Editing a minibinder against acylphosphatase

The target is acylphosphatase from the Parcubacteria group: MKNIVRIRIRITGRVQGVGFRYFVRDAARKYYIKGLVKNNSDGSLEIDAESTRTNILSFIEEIKRGPAFSKVDQCETAVQEKTKGYSAFRVE

The starting minibinder is: MLSKELRDNLYEFLEHALEAVKNGEKEFLQKKIEGDKYEVGFAIYPDDDIVMLMFYDLIKETAEEFEFTFEEFIKVAKEVMKKLKEEA

Structure prediction before any mutation:
């Protein structure tokens, strides 16, 4: 039985220009998350994450804290119906 | 044009980052460099050959980040440190 889920995460606030993308990658390595992170043109941060639900929950709690200079205003999540089968976690 | 305090703090910040890069250390540092006006930070990822510099203007509430390889950072940091010292 496969137990990998895919969750898209959108983070708003003071989240660009503060090293957040590499903070997210470090957290993804720590919690065994595959996927990607990118800056959106509207100033938000977008994450596409695949792992077990337990690992993703731990990952989300860490990224809500963010790096020291960040301010996370909102963290929106959406479980996806299909996985993409990411093999690594990438910063775009 | 920069105040002496700001120049000295930037020099020390870059010197610290440069030493960490030369030693191949994974390190993260962020600090205020002019009270309530500016913060700077670095994040060093040796396994990826990445140095991130982060600058935050606390008054304007703007942030910038710059990504370098170790080689690029060593060159840039030394050049900036030289210019900061020449202004003193």
């Amino acid at each position: 039985m496969k137990n990998i889920v895919r969750i898209r995460i959108r983070i708003t606030g003071r989240v660009q220009g503060v090293g957040f993308r590499y903070f997210v990658r470090d957290a993804a390595r720590k919690y065994y998350i595959k996927g990607l992170v990118k800056n959106n043109s509207d100033g938000s941060l977008e994450i596409d994450a695949e792992s077990t639900r337990t690992n993703i929950l731990s990952f989300i709690e860490e990224i809500k804290r963010g790096p020291a200079f960040s301010k996370v205003d909102q963290c929106e999540t959406a479980v996806q119906e299909k996985t993409k089968g990411y093999s690594a976690f990438r910063v775009e | 044009m920069l105040s002496k305090e700001l120049r000295d703090n930037l020099y020390e910040f870059l010197e610290h980052a440069l030493e960490a890069v030369k030693n191949g250390e994974k390190e993260f540092l962020q600090k205020k460099i002019e009270g309530d006006k500016y913060e700077v930070g670095f994040a060093i990822y040796p396994d990826d050959d990445i140095v991130m510099l982060m600058f935050y203007d606390l008054i304007k509430e703007t942030a910038e980040e710059f990504e370098f390889t170790f080689e690029e950072f060593i060159k840039v940091a030394k050049e900036v440190m030289k210019k900061l010292k020449e202004e003193a």

Every structure and binding outcome here is a prediction from a modeled interface, not a measurement.

1. The first mutant carries E64K in binder strand 4, and computed binding stays about level. Neither the acid nor the lysine gives a reliable placement on the target, so there are no contacts to compare. The starting design remains the reference, the best design so far and the base for each new mutant.

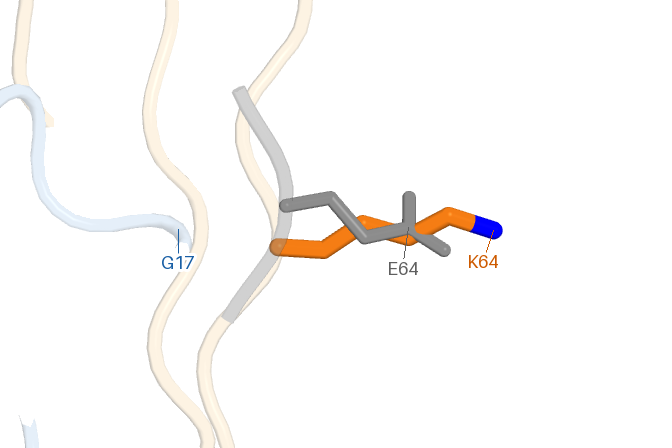
E64K beside target G17, with the old side chain gray, the new one orange and target residues blue. Throughout, dashed lines are the polar contacts of just the one model drawn; the discussion ignores those that don't recur across predictions.

2. With K31V, V40I and E64L, in binder strands 1, 2 and 4, computed binding goes down. Two charges give way to hydrophobic side chains and a valine grows, but the docking remains too uncertain to explain the loss. The edits are dropped.

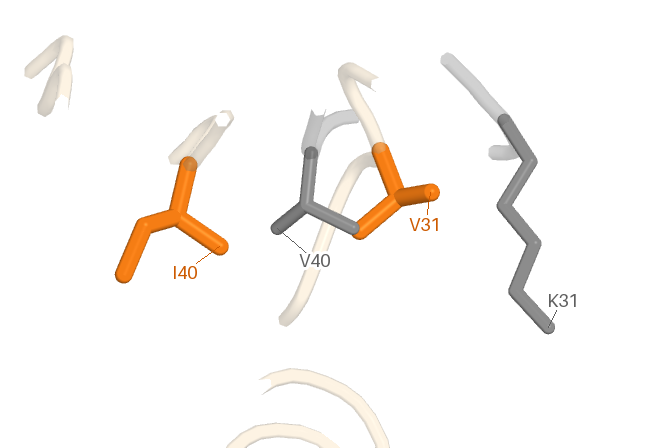
V40I and K31V, with no target residue near enough to draw.

3. Combining V40Y in binder strand 2 with A63E and E65D in strand 4 is predicted to diminish binding. Adding a ring and rearranging the acids still yields no dependable interface, and the reference stands.

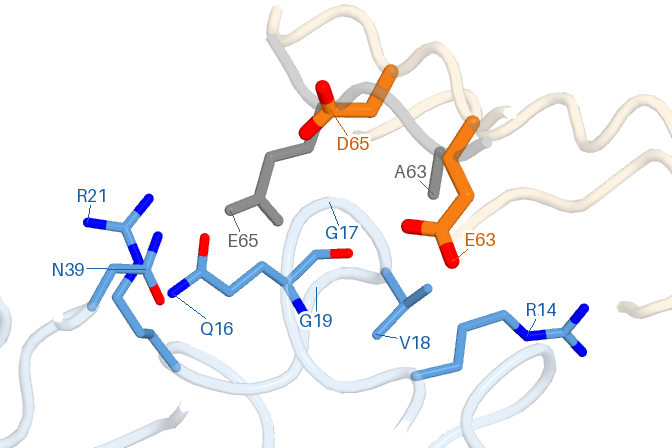
E65D and A63E with target residues including R14, G17, V18, G19 and R21.

4. K31I, alone in binder strand 1, scores below the reference and is discarded. Isoleucine generally suits a strand, but without a trustworthy complex the cause of the decline is unknown.

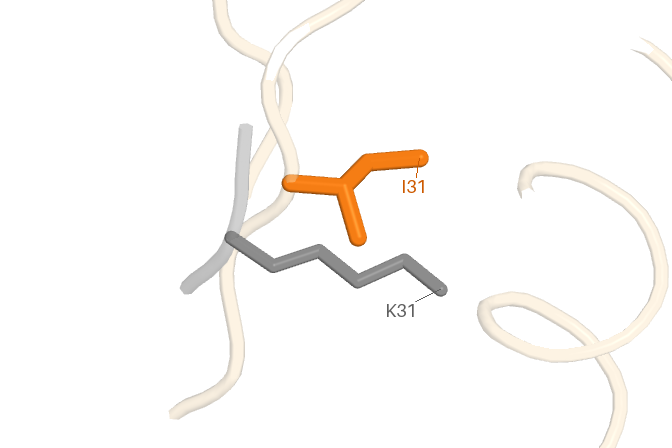
K31I, with no target residue within drawing range.

5. The binder edits K26A in a loop, I50T in strand 3 and A63L in strand 4 are together predicted to be damaging. How the proteins meet is still unresolved, so contacts offer no explanation. None is kept.

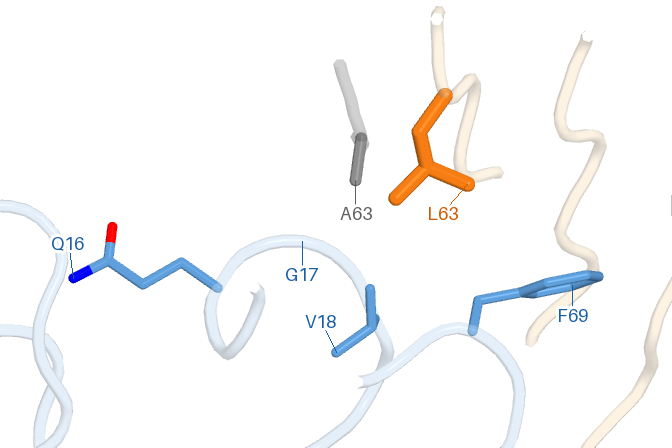
A63L with target Q16, G17, V18 and F69.

6. M54V and Y56F, both in binder strand 3, are predicted to boost binding, and this mutant becomes the reference. A well-defined interface now appears: binder V54 rests against target V18 and F69, and binder F56 against target R14 and F69. A compact, strand-favoring valine and a ring without a hydroxyl plausibly suit this largely nonpolar patch, though their contributions cannot be separated.

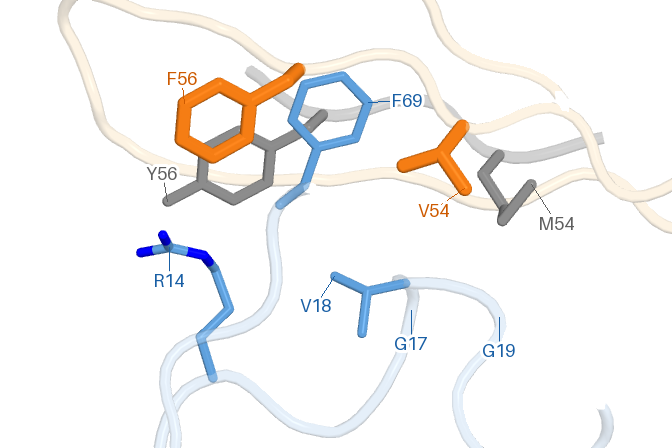
M54V and Y56F with target R14, G17, V18, G19 and F69.

7. When the binder takes F28W in strand 1, G41R in strand 2 and D47Q in a loop, computed binding goes down sharply. In the reference, F28 makes no lasting contact, G41 grazes target F69 and D47 brushes target R29. The mutant no longer docks reliably and is dropped. Arginine may crowd the space that glycine leaves open, but any of the edits could be responsible.

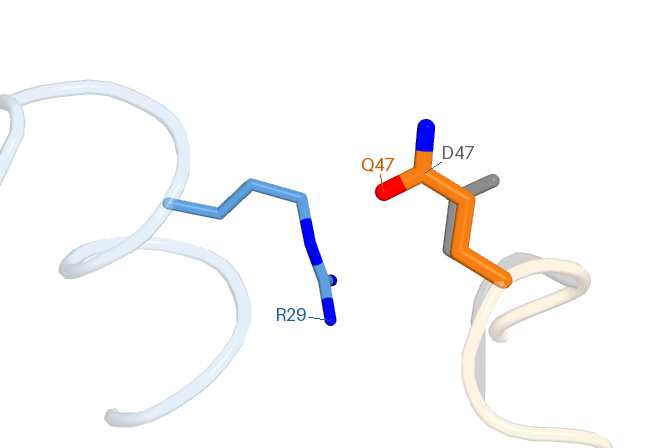
D47Q near target R29, with the mutant laid onto the reference's pose.

8. A mutant with F28Y in strand 1, D48Q in a loop and E65N in strand 4 scores far below the reference, which stands. Binder D48 normally forms salt bridges with target R25 and R29, while binder E65 pairs with target R21 and hydrogen-bonds to the backbone of target G17, V18 and G19. Neutral amides cannot form salt bridges, which may be why the mutant has no settled position.

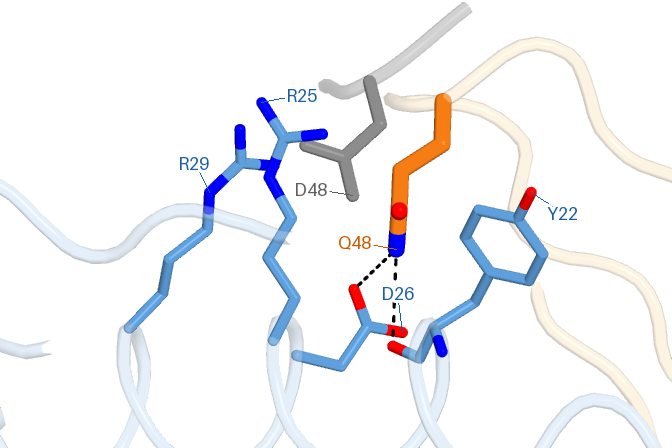
D48Q with target Y22, R25, D26 and R29.

9. L29G, I50V and A63G, in binder strands 1, 3 and 4, are predicted to be advantageous, and all are carried forward. Position 29 has no steady contact either way, V50 keeps isoleucine's contact with target Y22, and G63 skims target G17 but no longer V18. Elsewhere, binder E61 gains a salt bridge to target R14. Backbone pairing with target G17 passes from binder E65 to E64, while E65 finds a different hydrogen bond to that glycine's backbone. Strand 4 may be seating better, though no single edit can be credited.

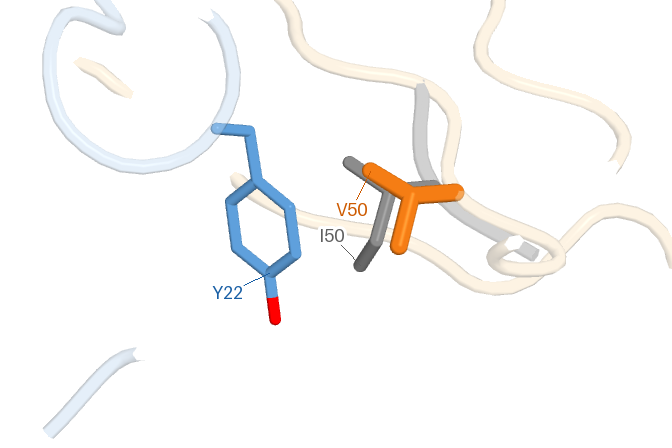
I50V beside target Y22.

10. Making E61K, E65D and E67D along binder strand 4 is predicted to diminish binding greatly. The first reverses the charge facing target R14, the second shortens the acid that reaches target R21 and the G17 loop, and the third shortens a hydrogen-bond partner of target Y22. Any of these could account for the loss of a clear docking, and all are discarded.

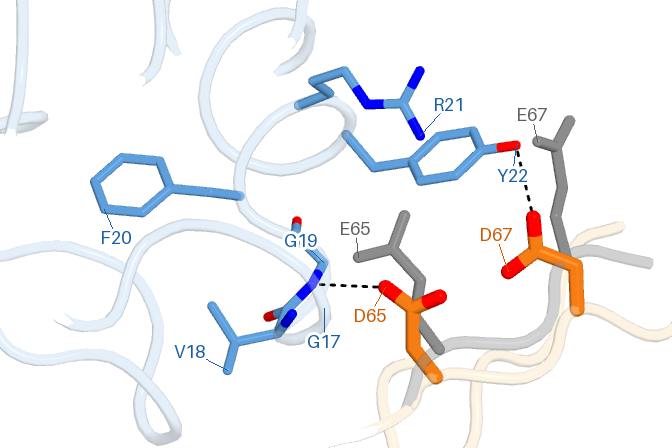
E65D and E67D with the target stretch from G17 to Y22.

11. Computed binding goes down steeply with M52F in binder strand 3 plus E61Y and E67K in strand 4. In the reference, which is retained, M52 lies against target G19 and Y22, E61 pairs with target R14, and E67 hydrogen-bonds to target Y22. The mutant cannot be placed with confidence, perhaps because of added bulk, a missing salt bridge or positive charge near an arginine-rich surface.

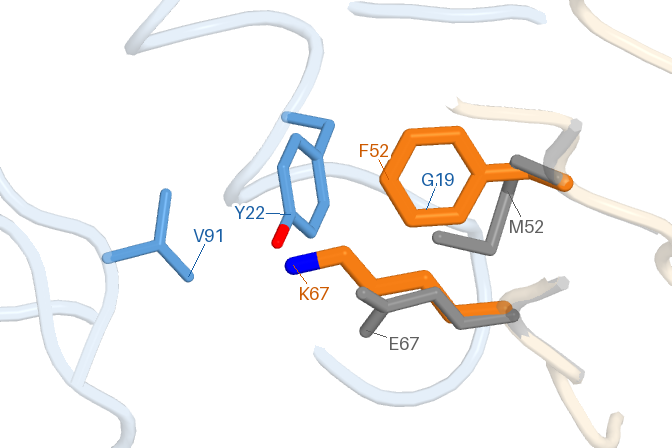
M52F and E67K with target G19, Y22 and V91, the mutant overlaid on the reference's pose.

12. The pair Y45F and E67R, in binder strands 2 and 4, is predicted to be severely damaging and is not kept. Beforehand, Y45 leans on target Y22 and D26, and E67 also meets Y22; afterward, no reliable interface remains. Arginine may be repelled by the target's own arginines, but the missing hydroxyl could matter too.

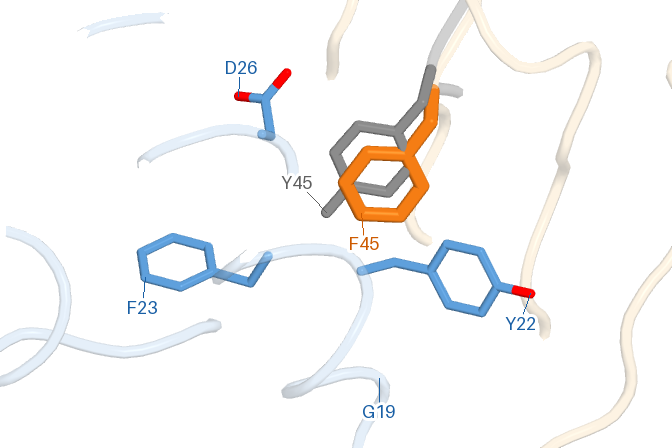
Y45F with target G19, Y22, F23 and D26.

13. D48E, a lone edit in a binder loop, scores far below the reference. Aspartate nestles against target R25 and bridges to R25 and R29, whereas the glutamate mutant has no dependable placement. Because the charge is unchanged, the extra methylene probably spoils the geometry. D48 stays.

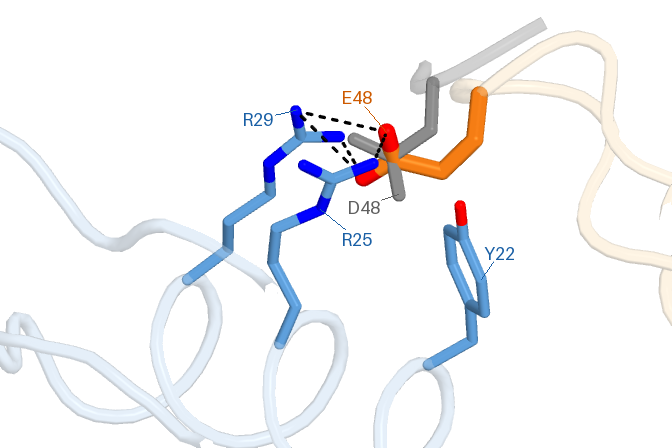
D48E with target Y22, R25 and R29.

14. With E67P in binder strand 4, computed binding goes up, making this the reference. Proline gives up the hydrogen bond to target Y22 but still sits against that residue, so the bond appears dispensable. Binder E65 gains contact with target G19, while binder D48 comes near the like-charged target D26. A rigid, nonpolar ring may simply fit the tyrosine better.

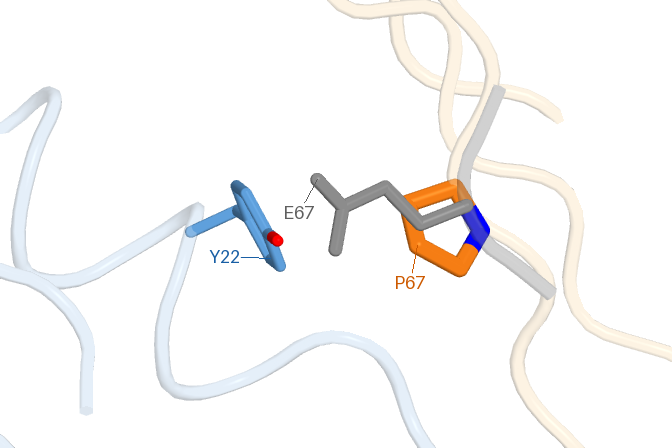
E67P beside target Y22.

15. M52V in binder strand 3 is predicted to boost binding and joins the reference. Methionine touches target G19 and Y22, while valine touches only Y22, and binder D47 gains a backbone hydrogen bond to target R29. The smaller, stiffer side chain may let the sheet settle more comfortably against the target helix.

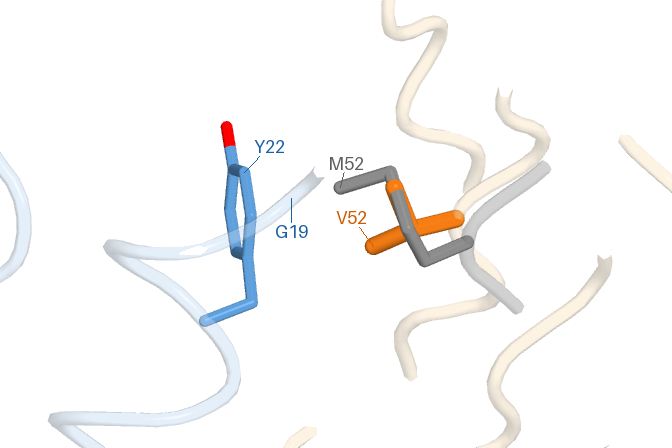
M52V with target G19 and Y22.

16. E64Q in binder strand 4 is predicted to be tolerated, with little change, so the reference keeps E64. Both residues hydrogen-bond to target G17 backbone to backbone, which probably explains why the charge matters little.

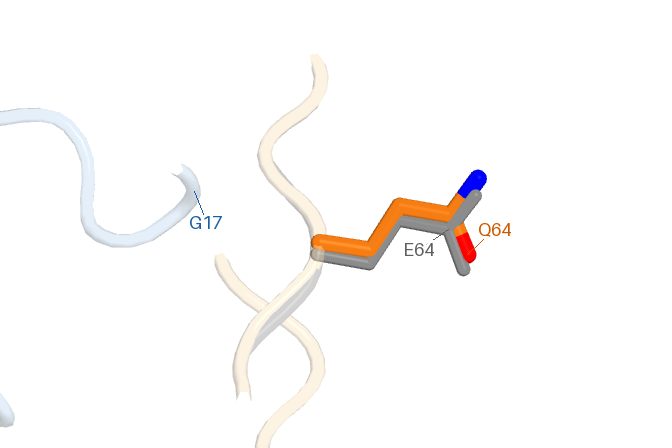
E64Q beside target G17.

17. The F28E mutant, edited in binder strand 1, scores about level with the reference and is not adopted. Neither side chain holds a lasting target contact. Binder Q30 picks up contacts with target A68 and F69 while binder D47 loses its hydrogen bond to target R29, changes that may offset each other.

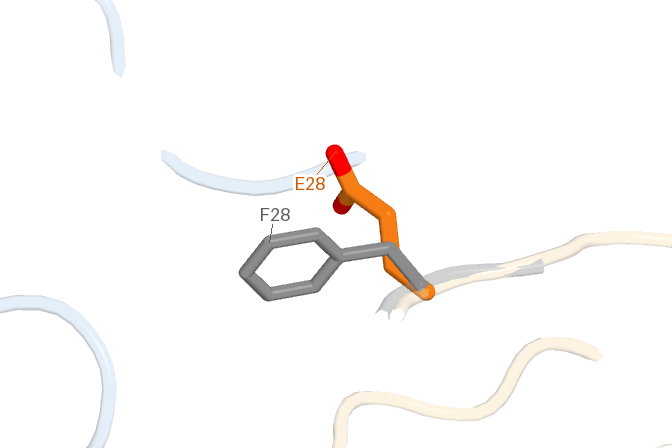
F28E, with no target residue close enough to show.

18. Placing D48L in the binder loop makes computed binding go down, and the reference is unchanged. Leucine still lies against target R25 but forfeits the salt bridges to R25 and R29. Binder D47 also loses its hydrogen bond to target R29 and approaches the like-charged target D26. Packing alone apparently cannot replace charge pairing here.

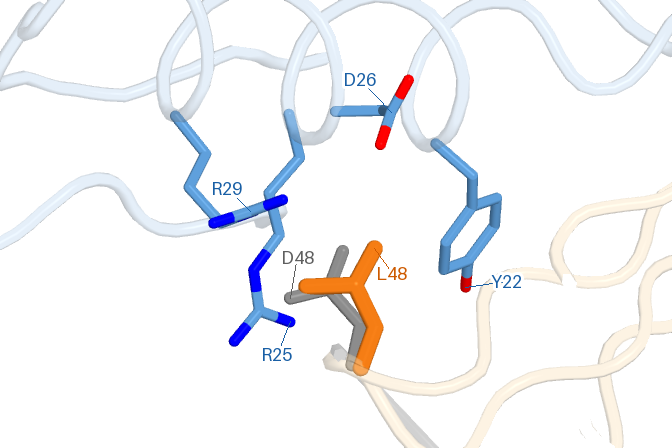
D48L with target Y22, R25, D26 and R29.

The best design overall is mutant 15, which carries L29G, I50V, M52V, M54V, Y56F, A63G and E67P and scores far above the start in predicted binding: MLSKELRDNLYEFLEHALEAVKNGEKEFGQKKIEGDKYEVGFAIYPDDDVVVLVFFDLIKETGEEFPFTFEEFIKVAKEVMKKLKEEA

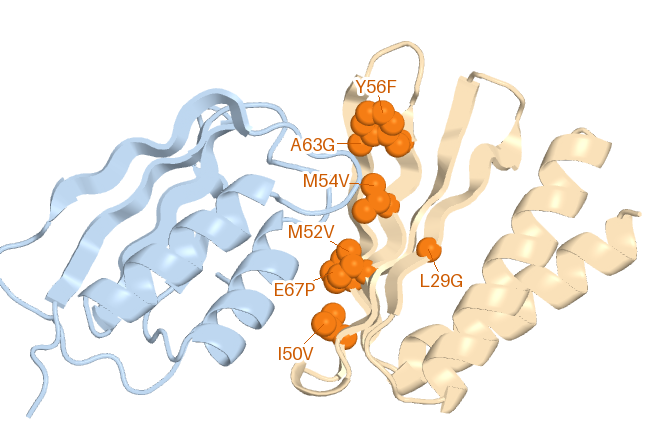
The whole final complex, with the target pale blue, the binder pale orange and side chains that differ from the start as orange spheres.

Against this target, the predictions favor a sheet with a compact nonpolar center and acids around it. Binder V50, V52, P67 and Y45 gather on target Y22, with Y45 also reaching target F23 and D26. Binder V54, F56 and E39 cover target F69, and V54 meets target V18 as well.

Around that center, the models favor binder D48 facing target R25 and R29, E61 facing target R14, and E65 engaging target R21 and the backbone from G17 to G19. Binder K26 supplies the opposite charge for target D26. The evidence is clearest at binder position 48, which appears to need both aspartate's charge and its short reach. Position 64 binds through its backbone and is more forgiving.

The predictions argue against lengthening binder D48 or making it nonpolar. Less certainly, since these edits come in groups, they also disfavor bulky residues at binder positions 41 and 52, replacing the glutamates at 61 and 65, and positive charge at 67.